# A nanobody against a FeoA domain protein

The surface this nanobody covers is made mostly of strands, with loops and parts of helices at its edges. It belongs to the target, a FeoA domain protein from Eubacteriales.

Target sequence: MRSLAQLERDEKCRVERLLLAGDMKRRLMDLGFTKGTTVTCVLCGSGIKAYLVRGAVIALRNEDADKVPVSEIKN

Starting nanobody: DVQLVESGGGLVQAGGSLGLSCAASGTITNVKLYGWYRQAPGKQREMVATSDSFGLIFYADSAKGRFTISRDNAKNTVYLQMNSLKPEDTAVYYCNYITRDSSGRLRYYWGQGTQVTVSS

Predicted starting complex, target first:
Amino acid sequence: MRSLAQLERDEKCRVERLLLAGDMKRRLMDLGFTKGTTVTCVLCGSGIKAYLVRGAVIALRNEDADKVPVSEIKN
Amino acid sequence: DVQLVESGGGLVQAGGSLGLSCAASGTITNVKLYGWYRQAPGKQREMVATSDSFGLIFYADSAKGRFTISRDNAKNTVYLQMNSLKPEDTAVYYCNYITRDSSGRLRYYWGQGTQVTVSS
């Protein structure tokens, strides 16, 4: 299963779950990274990417994004 | 259409400082992310600093502790203060905005770039 950190620019996916615990998991949920939410990678950088989620653009380091499994969006 | 104009680039000795500015020629609304990128000859464009929709600021490891991004909302201007410059910082620097229009589409705005050259 792919992670959020593996998205290419303009690739859209759906969040499956958060493999984090504690404050970081809470923070990501508050930012909108919840199961079923559509996320689009909008900028790629070295070690960091930015994502469109629920109308906001959120930057995450790849180490955090790697802990967010995603699935392909189907019609 | 809005145009972004970077300024403040130039030639500076290693250890020196430069302040870059990025002014918009028109009104930019609904900004979701803004930042600075750079591209050295023969290399890919890399992110230097960004501020996301919640105001969280990220710096590339190469810039952390030396560069500071800021924005003057009243002037629609984004800044990059670069201190302790190194020859490795030599590149064309671009500012960027990501906005969301009324239809929900992302709009990407890039400046034409300003050259920064750091001599040893």

All structures here are computed, and so are the binding outcomes drawn from them; nothing is measured. Every change is to the binder, and each round builds on, and is compared with, the best design so far. Numbering runs sequentially along each chain rather than by an antibody scheme.

## The three CDRs and the target's strands

Round 1. In CDR2, D52 rests against the target's I58 and hydrogen bonds to its A59 backbone, while N96 in CDR3 only grazes the target's L43. After D52I+N96V, how well does the nanobody bind?

Prediction: Probably far less well than before. The variant cannot be placed reliably on the target. Isoleucine cannot make aspartate's side-chain hydrogen bond, a plausible cause, but the two changes are not separated here.

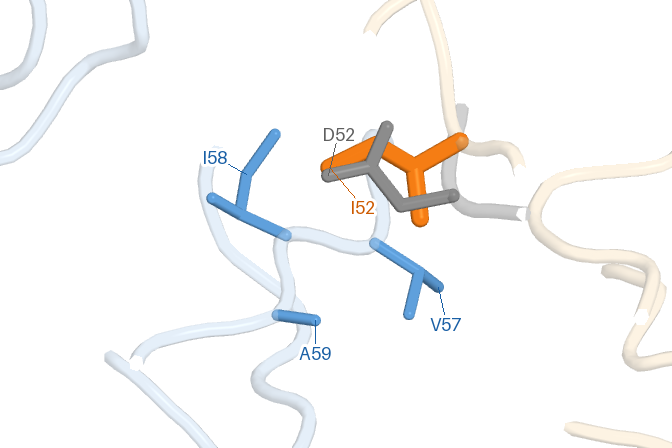
D52I beside the target's V57, I58 and A59, with the old side chain gray, the new one orange and target residues blue. Dashes in these pictures mark polar contacts in a single prediction; only those that persist from model to model count as bonds in the text.

Round 2. Y108 in CDR3 leans on R9 in a target loop. Is Y108V likely to be harmful to binding?

Prediction: No, likely neutral, and it is not kept. The short valine makes no lasting contact, while the binder's I98 picks up the target's V57. The ring's contact with R9 seems dispensable.

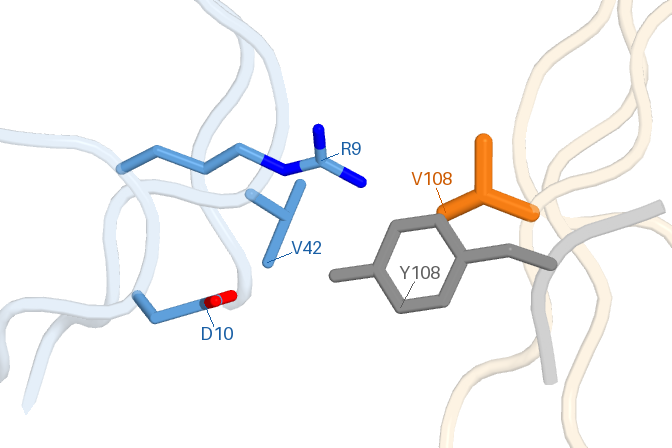
Y108V with the target's R9, D10 and V42.

Round 3. S53 in CDR2 lies against the target's A56 and V57 and hydrogen bonds to the V57 backbone, partly through its own backbone. Is S53G an improvement on the best design so far?

Prediction: No, it is a large step backward, with no dependable binding position. Glycine removes the side chain and frees the backbone, which may leave CDR2 too flexible to settle against the strand.

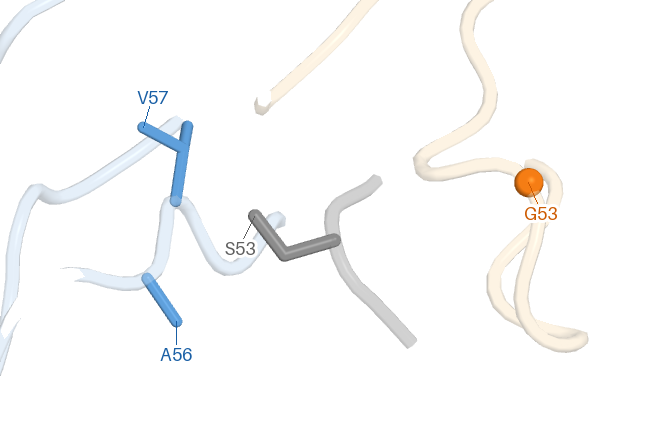
S53G, laid onto the earlier design's pose, with the target's A56 and V57.

Round 4. Y59 in CDR2 just brushes the target's R61. What is the likely effect of Y59I?

Prediction: Likely no real change, so the starting design stays. Isoleucine brushes R61 just as lightly, suggesting that the ring contributes little. Elsewhere, the binder's M47 gains the target's G45, and the binder's F58 loses the target's A59.

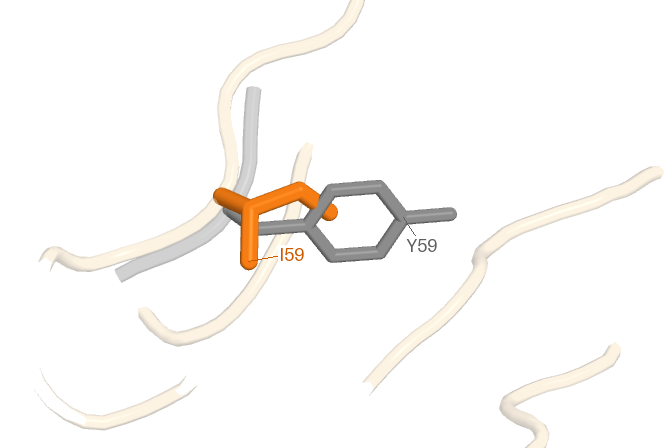
Y59I, with no target residue close enough to be drawn.

Round 5. In CDR1, K32 hydrogen bonds to the target's G55 backbone and touches its V57, while L33 touches its L43 and V57. In which direction does K32Y+L33I push binding?

Prediction: Downward, and the model finds no convincing placement. A bulky ring or a side chain branched near the backbone could fit poorly beside V57, but neither change can be blamed individually.

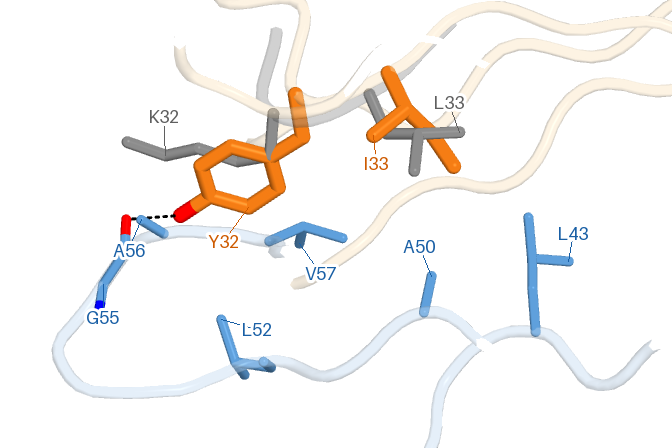
K32Y+L33I with the target's L43, A50, L52, G55, A56 and V57.

Round 6. The binder's S53 still bonds to the target's V57 backbone, and its Y108 still leans on the target's R9. Does S53T+Y108K gain or lose affinity?

Prediction: Neither; computed affinity is about unchanged, and the pair is dropped. Threonine, chemically close to serine, keeps the hydrogen bonding to V57. Lysine forms a salt bridge with the target's D10, and both touches V42 and bonds to its backbone. These new contacts bring no net benefit, perhaps because they lie at the rim.

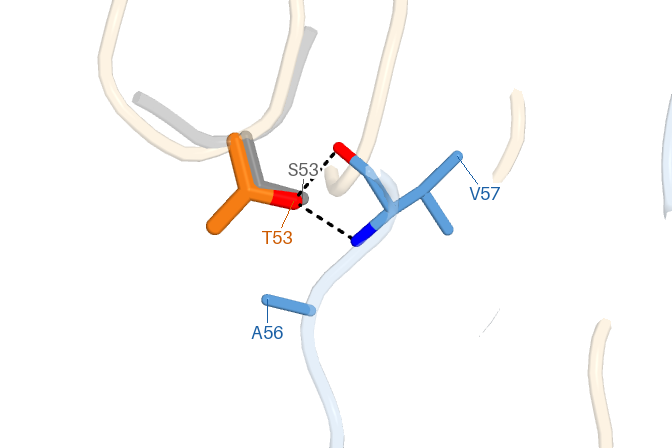
S53T with the target's A56 and V57.

## Around the target's L43, I48 and V57

Round 7. The binder's K32 reaches the target's G55 and V57, and its N96 hardly meets the target's L43. After K32Q+N96Y, how well does the nanobody bind?

Prediction: Probably better than before, and both changes are carried forward. Glutamine stays against V57 but gives up the G55 hydrogen bond, which the binder's R100 now supplies. Tyrosine settles onto L43, while the binder's Y37 leaves it. A broad ring should cover leucine better than a small polar asparagine does, though the credit belongs to the pair.

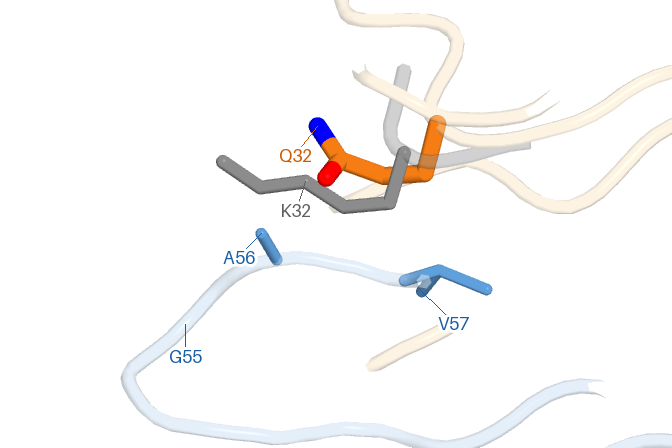
K32Q with the target's G55, A56 and V57.

Round 8. F58 in CDR2 starts out against the target's I48, A59 and R61. Is F58L likely to be harmful to binding?

Prediction: No, likely beneficial, and it joins the best design so far. Leucine keeps I48 and A59 and trades R61 for the target's L60. A smaller, more pliable hydrophobic side chain probably fits this nonpolar patch better than a flat ring.

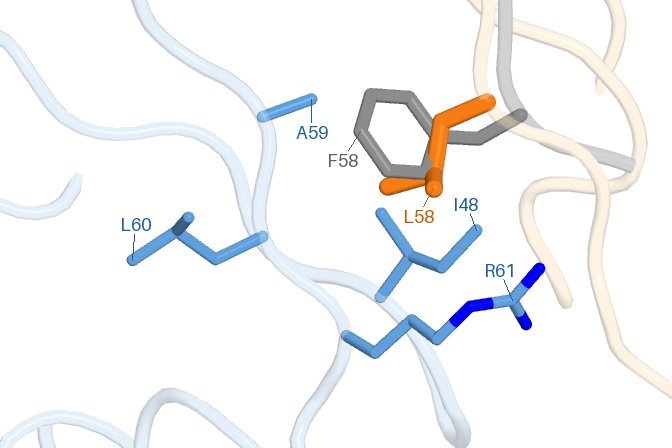
F58L with the target's I48, A59, L60 and R61.

## CDR2 between the target's R27 and R61

Round 9. The binder's S53 contacts the target's A56 and V57, and its Y59 now makes a backbone hydrogen bond to the target's R61. Is S53R+Y59I an improvement on the best design so far?

Prediction: No, it is on par and is set aside. I59 keeps the R61 bond, which needs no particular side chain. R53 has no stable contact, so serine's hydrogen bonds appear expendable. The trouble with glycine therefore more likely comes from flexibility.

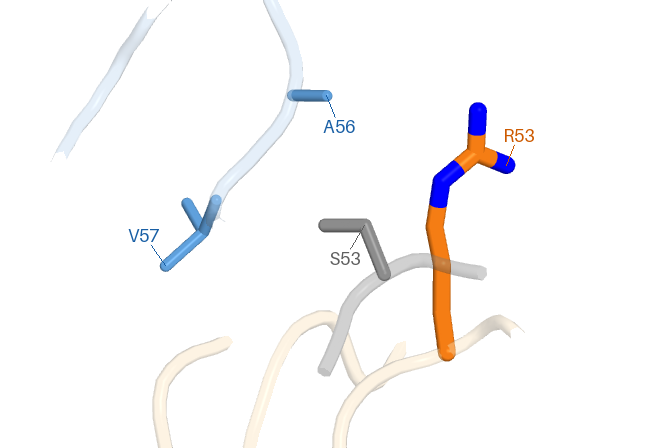
S53R with the target's A56 and V57.

Round 10. The binder's D52 now forms a salt bridge with R27 in a target helix and still touches I58, while its Y59 bonds to the target's R61. What is the likely effect of D52N+Y59N?

Prediction: Likely a large loss in binding. N59 preserves the R61 bond. N52 bonds to the target's A59 backbone but loses the salt bridge, and neighboring S53 loses its hydrogen bonds to V57. The missing negative charge is the likelier cause, although asparagine is not tested alone at either position.

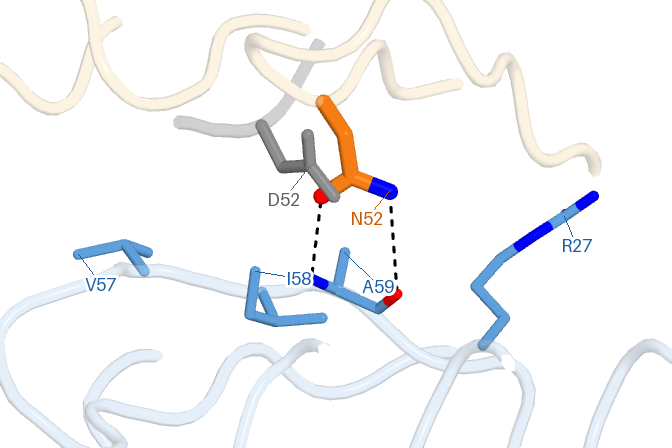
D52N with the target's R27, V57, I58 and A59.

Round 11. In CDR2, T50 sits against the target's A59 and L56 against its R27. In which direction does T50R+L56Y push binding?

Prediction: Sharply downward, leaving no trustworthy model of the complex. Both replacements are larger and may crowd the interface, and arginine adds positive charge to a loop facing R27. Their separate effects are unknown.

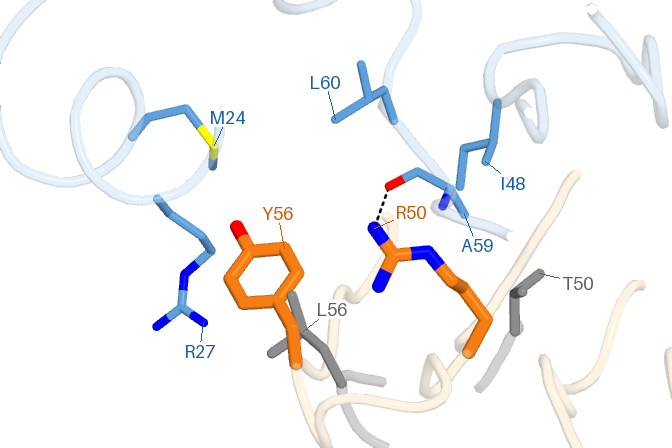
T50R+L56Y with the target's M24, R27, I48, A59 and L60.

Round 12. The binder's D52 pairs with the target's R27 and rests on its I58. Does D52G gain or lose affinity?

Prediction: It is expected to lose affinity. Glycine merely skims the target's A59, and the binder's S53 loses its backbone pairing with V57. This single change shows that position 52 matters to the prediction, probably through aspartate's charge and its support for the loop's shape.

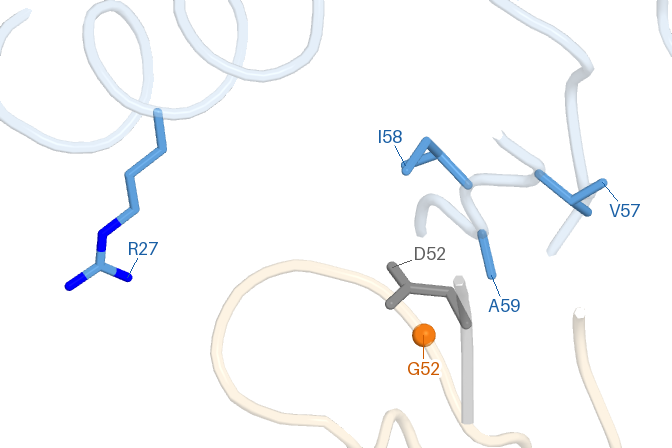
D52G with the target's R27, V57, I58 and A59.

Round 13. The binder's S53 lies along the target's A56 and V57. After S53R alone, how well does the nanobody bind?

Prediction: Probably about as well as before, so serine stays. Arginine again finds no steady partner, the binder's D52 leaves I58, and its L106 gains V57. The long side chain may simply extend into solvent while restraining the backbone more than glycine can.

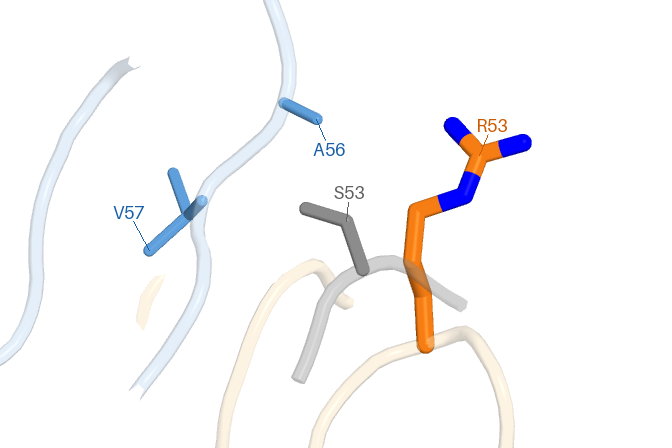
S53R on its own, with the target's A56 and V57.

## CDR3 and CDR2 on either side of the target's G55

Round 14. R100 in CDR3 hydrogen bonds to the backbone of the target's G55. Is R100S likely to be harmful to binding?

Prediction: No, likely neutral, and it is not adopted. Serine makes no persistent contact, while the binder's L106 gains the target's V42 and V57. Arginine's hydrogen bond seems to be worth little by itself, or is offset by that adjustment.

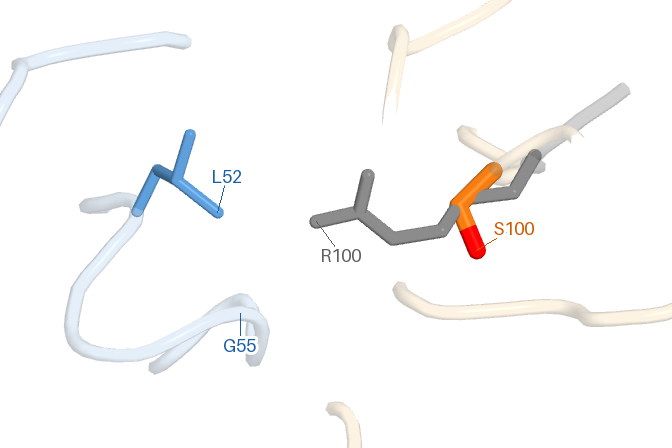
R100S with the target's L52 and G55.

Round 15. The binder's F54 nestles among the target's L31, A56 and I58, and its Y108 now touches the target's V42. Is F54Y+Y108I an improvement on the best design so far?

Prediction: No, it is on par, and neither change is kept. Y54 retains the same partners, suggesting that the ring does the work and the hydroxyl is tolerated. I108 only grazes R9 and V42, consistent with an undemanding position.

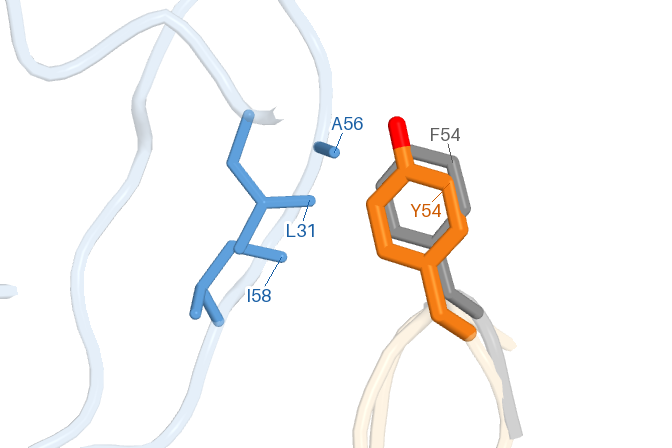
F54Y with the target's L31, A56 and I58.

Round 16. The binder's S53 meets the target's A56 and V57, its Y59 bonds to R61, and its R100 bonds to G55. What is the likely effect of S53R+Y59I+R100W?

Prediction: Likely a gain in binding, and all three changes are kept. R53 brushes A56, and I59 holds the R61 bond. W100 still bonds to the G55 backbone and also lies against G55 and the target's L52. Because S53R+Y59I made no real difference in round 9, the gain points to tryptophan, at least alongside those two. Its large ring can cover nonpolar surface while donating a hydrogen bond.

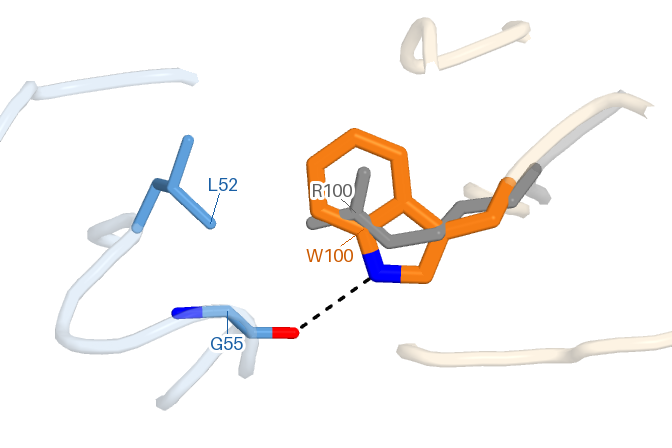
R100W with the target's L52 and G55.

## The whole interface

The best design overall carries K32Q+S53R+F58L+Y59I+N96Y+R100W. It is predicted to bind far better than the starting nanobody, with a confidently modelled interface.

Final nanobody: DVQLVESGGGLVQAGGSLGLSCAASGTITNVQLYGWYRQAPGKQREMVATSDRFGLILIADSAKGRFTISRDNAKNTVYLQMNSLKPEDTAVYYCYYITWDSSGRLRYYWGQGTQVTVSS

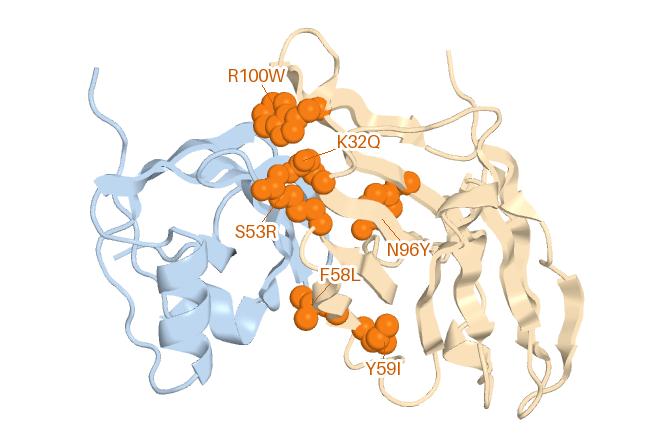
The whole final complex, with the target pale blue, the binder pale orange and side chains that differ from the start as orange spheres.

What does this target want from a binder? The predictions favor hydrophobic cover for its strands: leucine at binder position 58 against the target's I48, A59 and L60, and tryptophan at 100 over its L52 and G55. They also favor tyrosine at 96 on the target's L43, tested only together with glutamine at 32 beside its V57. An aromatic ring at 54 holds its place against the target's L31, A56 and I58.

Aspartate is favored at binder position 52, since every variant replacing it fares worse, although the final model shows no clear contact for it to explain this. Position 108 accepts varied side chains, 59 accepts tyrosine or isoleucine, and 53 accepts serine, threonine or arginine. The predictions argue against glycine at 52 or 53, and against the pairs K32Y+L33I and T50R+L56Y.